The target is a cold shock domain-containing protein from a Chloroflexota bacterium: MAKVSDRYLTCRTCGNTFLYTVRAQRADRLAQRPQPAQCPGCLALDTLTVRHAGTLTRYNRSRGFGFIRDDDGQTVFVHASELGARRGMAPTMGTRLTYYVEQSERGPRACGVRPEEH

The starting antibody Fv, numbered sequentially along each chain: VH: QVQLPESGPRLVKPSETLSLTCSVSGESISSNIRLWTWIRQHPGKGLEWIGNILKNGITFYSPSLKTRLTISIDTSKNQFYLRLNSATAADTAVYYCARVEVIRRRRRRIVIYLDVWGQGTTVTVSS VL: DIVMTQSPLSLPVTPGEPASISCRSSQSLPPNRRYSGPDWYLQKPGQSPQLLIYLASNRFSGVPDRFSGSGSGTYFTLKISRVEAEDVGVYYCMQPNIEQFTFGQGTKVEIK

All structures and binding changes here are computed predictions, not measurements.

Are heavy F60I and R105A likely to strengthen binding? No, they probably weaken it greatly. Heavy F60 in CDR-H2 rests against target P40, G41 and A44, while heavy R105 only grazes the target. The design cannot be placed reliably, so neither swap can be singled out. The start remains the reference.

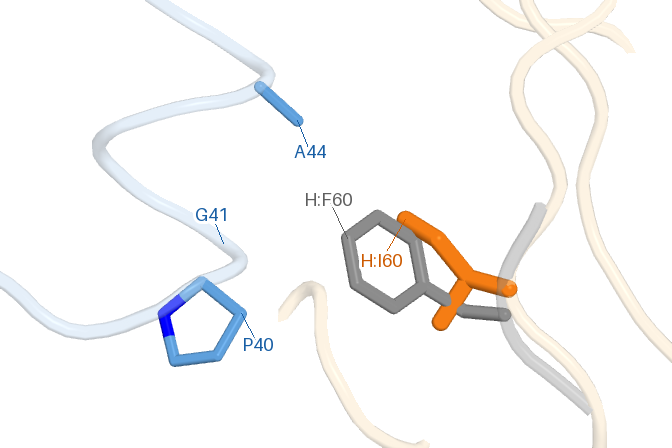
Heavy F60I beside target P40, G41 and A44, with the old side chain gray, the new one orange and the target blue. Dashes in these pictures mark polar contacts in a single prediction; a bond that most other predictions lack is treated as absent in the text.

Would you keep or drop the design with heavy R34H and light R34L? Keep it; predicted binding improves. Heavy R34 sits near target R51 and R114, so histidine may ease charge repulsion. Light L34 still touches target C14, though the arginine's salt bridge to D46 goes. This becomes the reference.

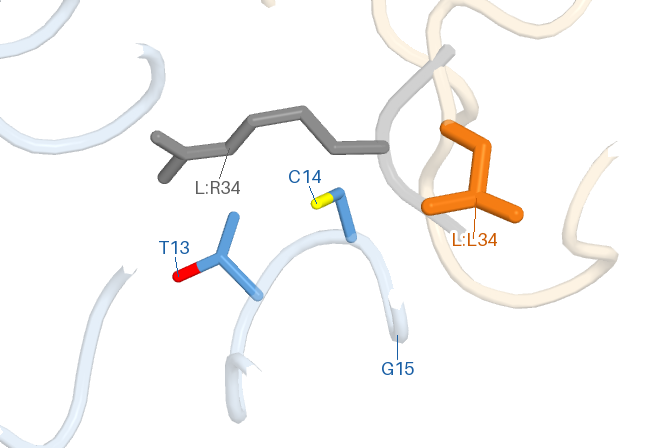
Light R34L beside target T13, C14 and G15.

Would you expect heavy R106H and Y113D to loosen the binder's hold? No, the modelled hold is about the same. In CDR-H3, position 106 gives up a salt bridge to target D72, while heavy D113 gains a hydrogen bond to target H118. These may offset each other, and the reference stays.

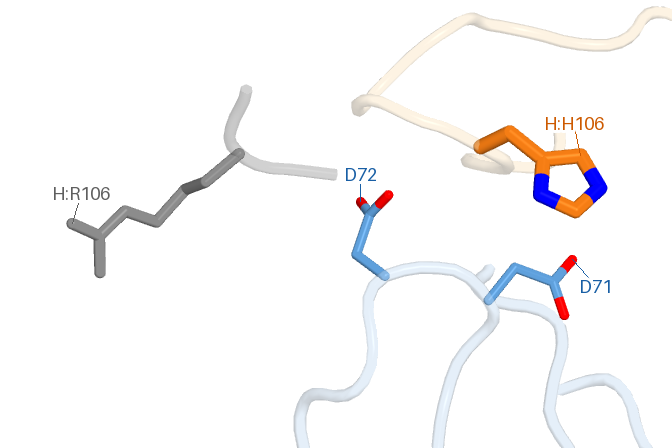
Heavy R106H beside target D71 and D72.

What do heavy L54F and N56L do to affinity? Nothing meaningful; predicted affinity holds steady. The larger heavy F54 adds target L45 to its contacts with A44 and L48. Heavy L56 leans on target T47 where asparagine made a hydrogen bond. Neither swap is kept.

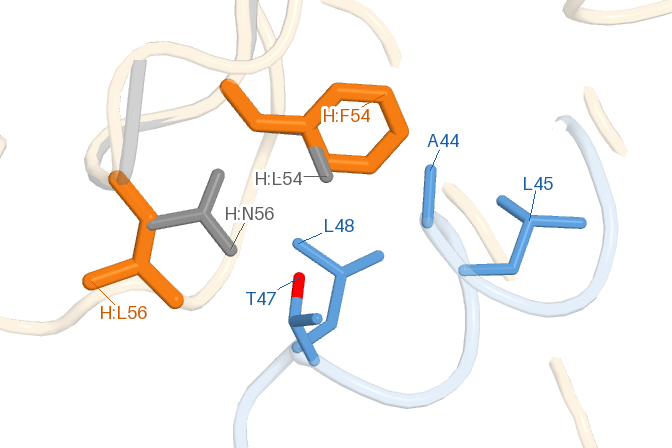
Heavy L54F and N56L beside target A44, L45, T47 and L48.

Are heavy V102G and light L34Y likely to strengthen binding? No, they probably weaken it. Light Y34 reaches beyond target C14 to C42 and L45, but glycine strips away heavy V102's contacts with target L45 and L48. Uncovering those leucines may cost more than the tyrosine adds. The reference stands.

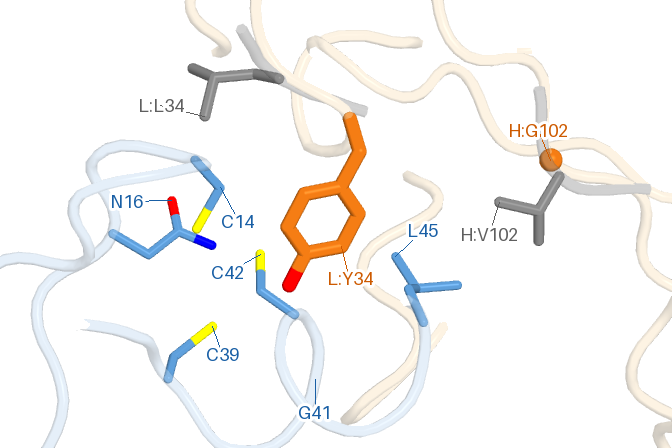
Light L34Y and heavy V102G near target C14, C42 and L45.

Would you keep or drop the design with heavy R104S and light E99T? Drop it; computed binding suffers. Heavy R104 touches target L45 and pairs with D46, whereas serine makes only a backbone hydrogen bond with R51. Light T99 loses glutamate's contact with target P40 and hydrogen bond to G41. Either shortening could be responsible.

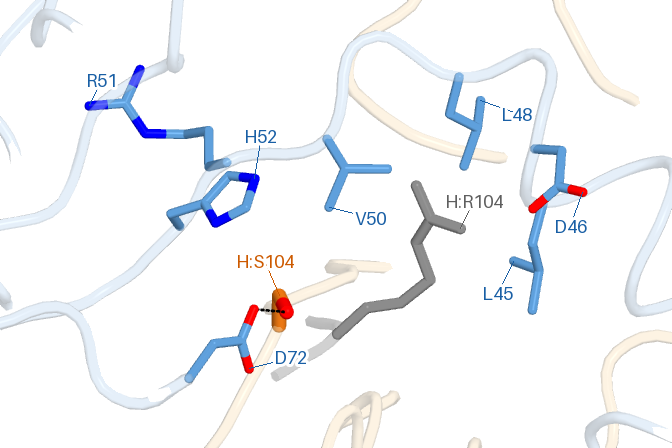
Heavy R104S near target L45, D46 and R51.

Would you expect heavy I33K and light N58R to loosen the hold? No, they are predicted to tighten it. Heavy K33 lies against target T49 and Y100, as isoleucine did. In CDR-L2, light R58 replaces an asparagine with no lasting contact and forms salt bridges to target E116 and E117, a plausible source of the gain. Both swaps enter the reference.

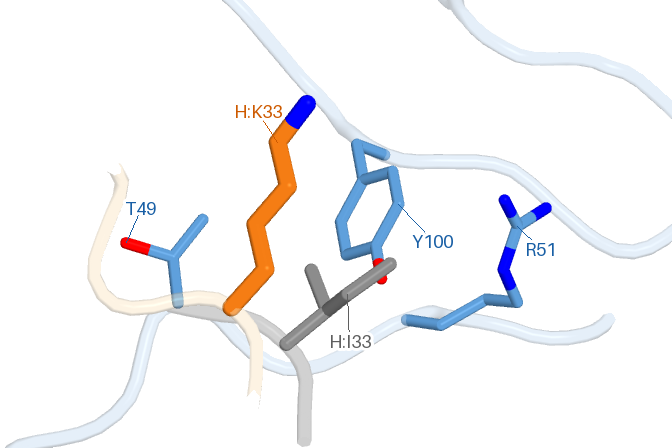
Heavy I33K beside target T49, R51 and Y100.

What do heavy L35I and R106S do to affinity? They raise it in the model. Heavy I35 settles against target L48, which leucine only brushed. Heavy S106 mostly withdraws from target D71, and neighboring heavy R105 gains a backbone hydrogen bond there and contact with A53. Closer nonpolar fit and a better seated loop may both help. This is the new reference.

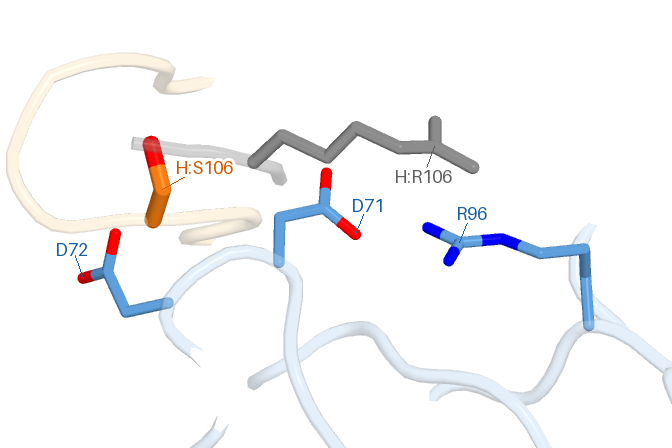
Heavy R106S near target D71, D72 and R96.

Are heavy I110T and light Q100S likely to strengthen binding? No, they are probably neutral. Heavy T110 loses isoleucine's contact with target L45, and light position 100 makes no lasting contact either way. New hydrogen bonds elsewhere, to target T13 and N16, may compensate. The reference is unchanged.

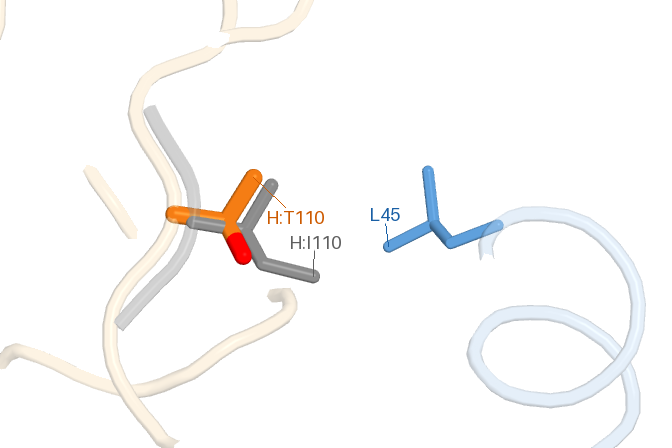
Heavy I110T beside target L45.

Would you keep or drop the design with heavy E101S and V102Q? Either way; predicted binding scarcely shifts, so the reference stays. Heavy S101 loses the salt bridge to target R114, which appears dispensable here. Heavy Q102, unlike glycine, still covers target L45 and L48, suggesting that reaching them matters more than being strictly nonpolar.

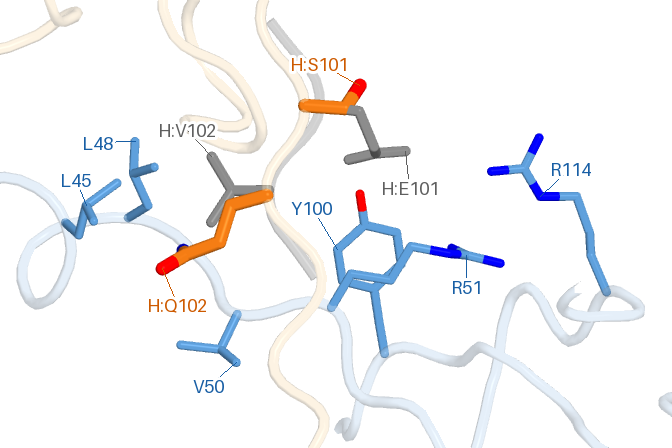
Heavy V102Q and E101S near target L45, L48, R51 and R114.

Would you expect heavy E101R and S106L to loosen the hold? Yes, the modelled hold loosens sharply. Neither new side chain keeps a contact, the binder shifts, and heavy N32 leaves target T47, L48 and T49. Since serine was tolerated at 101, the lost salt bridge seems insufficient explanation. Repulsion from target R114, or leucine disturbing the loop, may contribute. Both swaps are discarded.

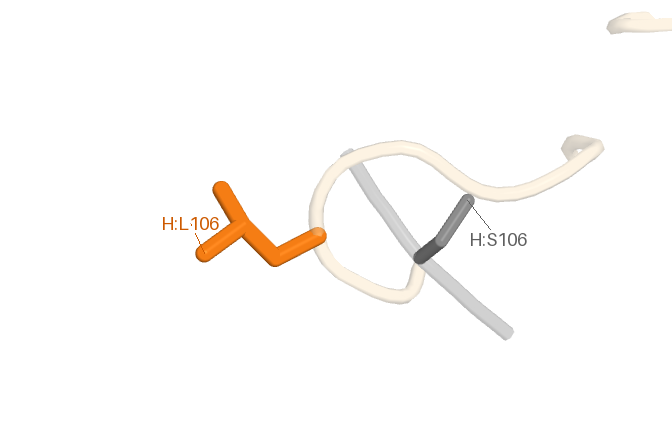
Heavy S106L, with no target residue close enough to be drawn.

What do heavy I103D and R105K do to affinity? They lower predicted affinity greatly. Heavy I103 lies against target R51, A53 and T98, and heavy R105 forms salt bridges to target D71 and E116. All these contacts vanish, along with heavy R104's backbone bonds to target R51 and A53. Aspartate may suit the site poorly, and lysine lacks arginine's broad hydrogen-bonding tip, but their effects cannot be separated. The reference stands.

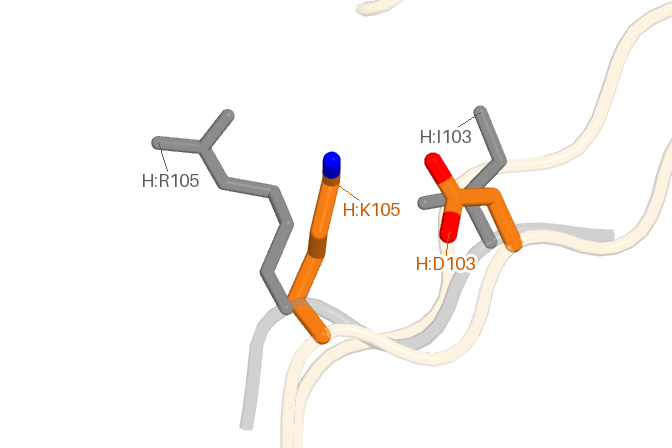
Heavy R105K and I103D, with no target residue close enough to be drawn.

Are light R59K and S61R likely to strengthen binding? No, they are probably neutral. Light K59 loses a glancing contact with target H118, and light R61 brings positive charge near target R114 without an evident net cost. These CDR-L2 positions seem peripheral, and neither swap is kept.

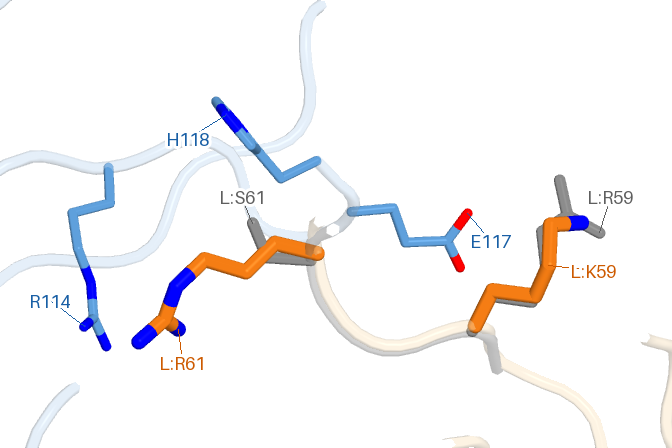
Light S61R and R59K near target R114, E117 and H118.

Would you keep or drop the design with heavy E101Y and light R58N? Drop it; predicted binding suffers. The salt bridges to target R114 and E116 both disappear, and heavy Y101 merely skims target R51. Losing the first was tolerated earlier, which points toward light R58, though tyrosine's bulk may also matter.

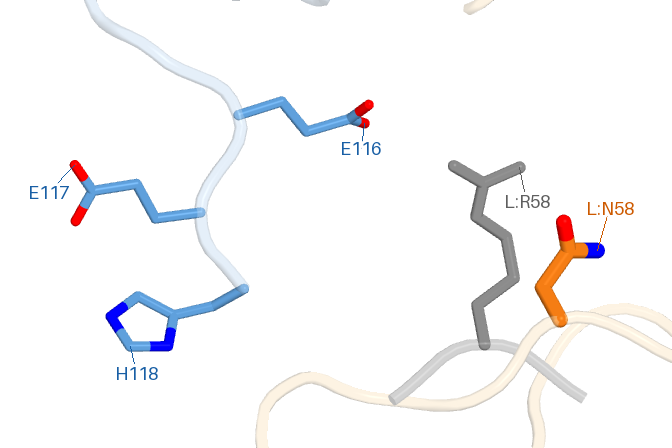
Light R58N beside target E116, E117 and H118.

Would you expect heavy R104K and light R59K to loosen the hold? No, the computed hold is essentially unchanged. Heavy K104 loses the salt bridge to target D46 but keeps its contact with V50 and backbone bonds to R51 and A53, which may matter more. Light position 59 stays marginal, and the reference remains.

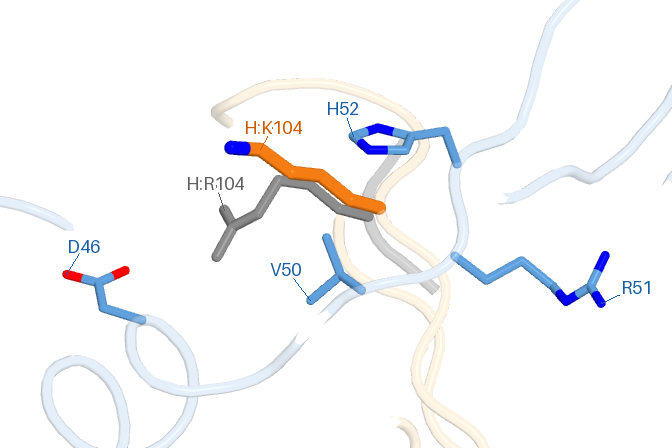
Heavy R104K near target D46, V50, R51 and H52.

What do heavy L54I and N56H do to affinity? Nothing meaningful in the prediction. Heavy I54 preserves the contacts with target A44 and L48. Heavy H56 loses the hydrogen bond to target T47, but heavy K55 and I58 now touch that residue, perhaps compensating. Neither swap is carried forward.

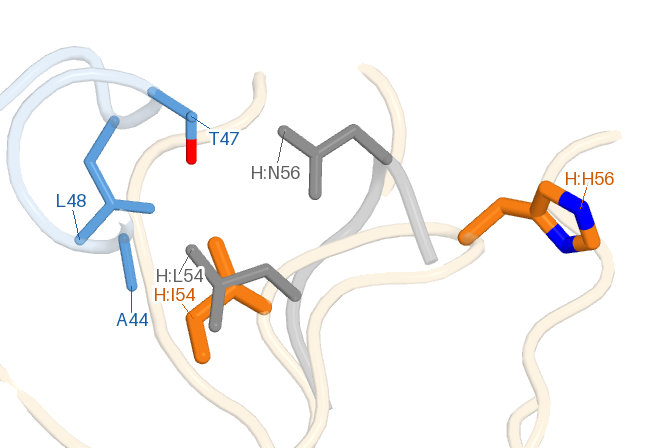
Heavy L54I and N56H near target A44, T47 and L48.

The best design carries heavy I33K, R34H, L35I and R106S with light R34L and N58R, and is predicted to bind far better than the start: VH: QVQLPESGPRLVKPSETLSLTCSVSGESISSNKHIWTWIRQHPGKGLEWIGNILKNGITFYSPSLKTRLTISIDTSKNQFYLRLNSATAADTAVYYCARVEVIRRSRRRIVIYLDVWGQGTTVTVSS VL: DIVMTQSPLSLPVTPGEPASISCRSSQSLPPNRLYSGPDWYLQKPGQSPQLLIYLASRRFSGVPDRFSGSGSGTYFTLKISRVEAEDVGVYYCMQPNIEQFTFGQGTKVEIK

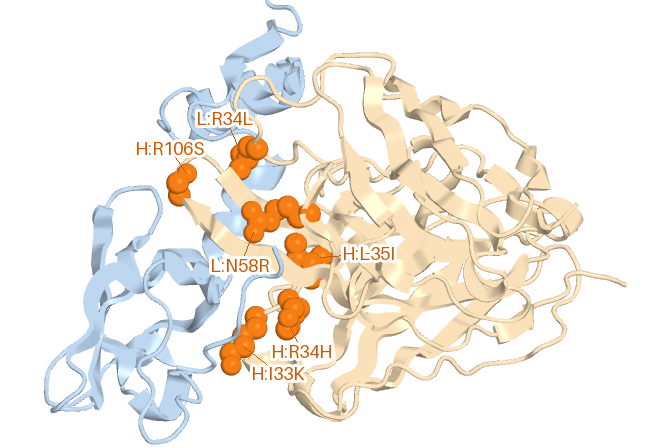
The final complex, with the target pale blue, the binder pale orange and changed side chains as orange spheres.

The predictions favor covering the target's helical patch at P40, G41, A44, L45 and L48 with mostly nonpolar side chains: heavy I35, L54, I58, F60 and V102, and light I98. Heavy 54 also accepts phenylalanine or isoleucine, and heavy 102 glutamine.

Alongside that patch, they favor CDR-H3 bonding through its backbone to target R51 and A53, with isoleucine at heavy 103, a long basic side chain at 104, arginine at 105 and a small serine at 106. Heavy R105 and light R58 supply positive charge for target D71 and E116.

They disfavor arginine at heavy 34 or 101, near target R114, as well as glycine at heavy 102 and changes that unseat heavy 103 to 105. Because every design pairs two swaps, these preferences for single positions remain inferences.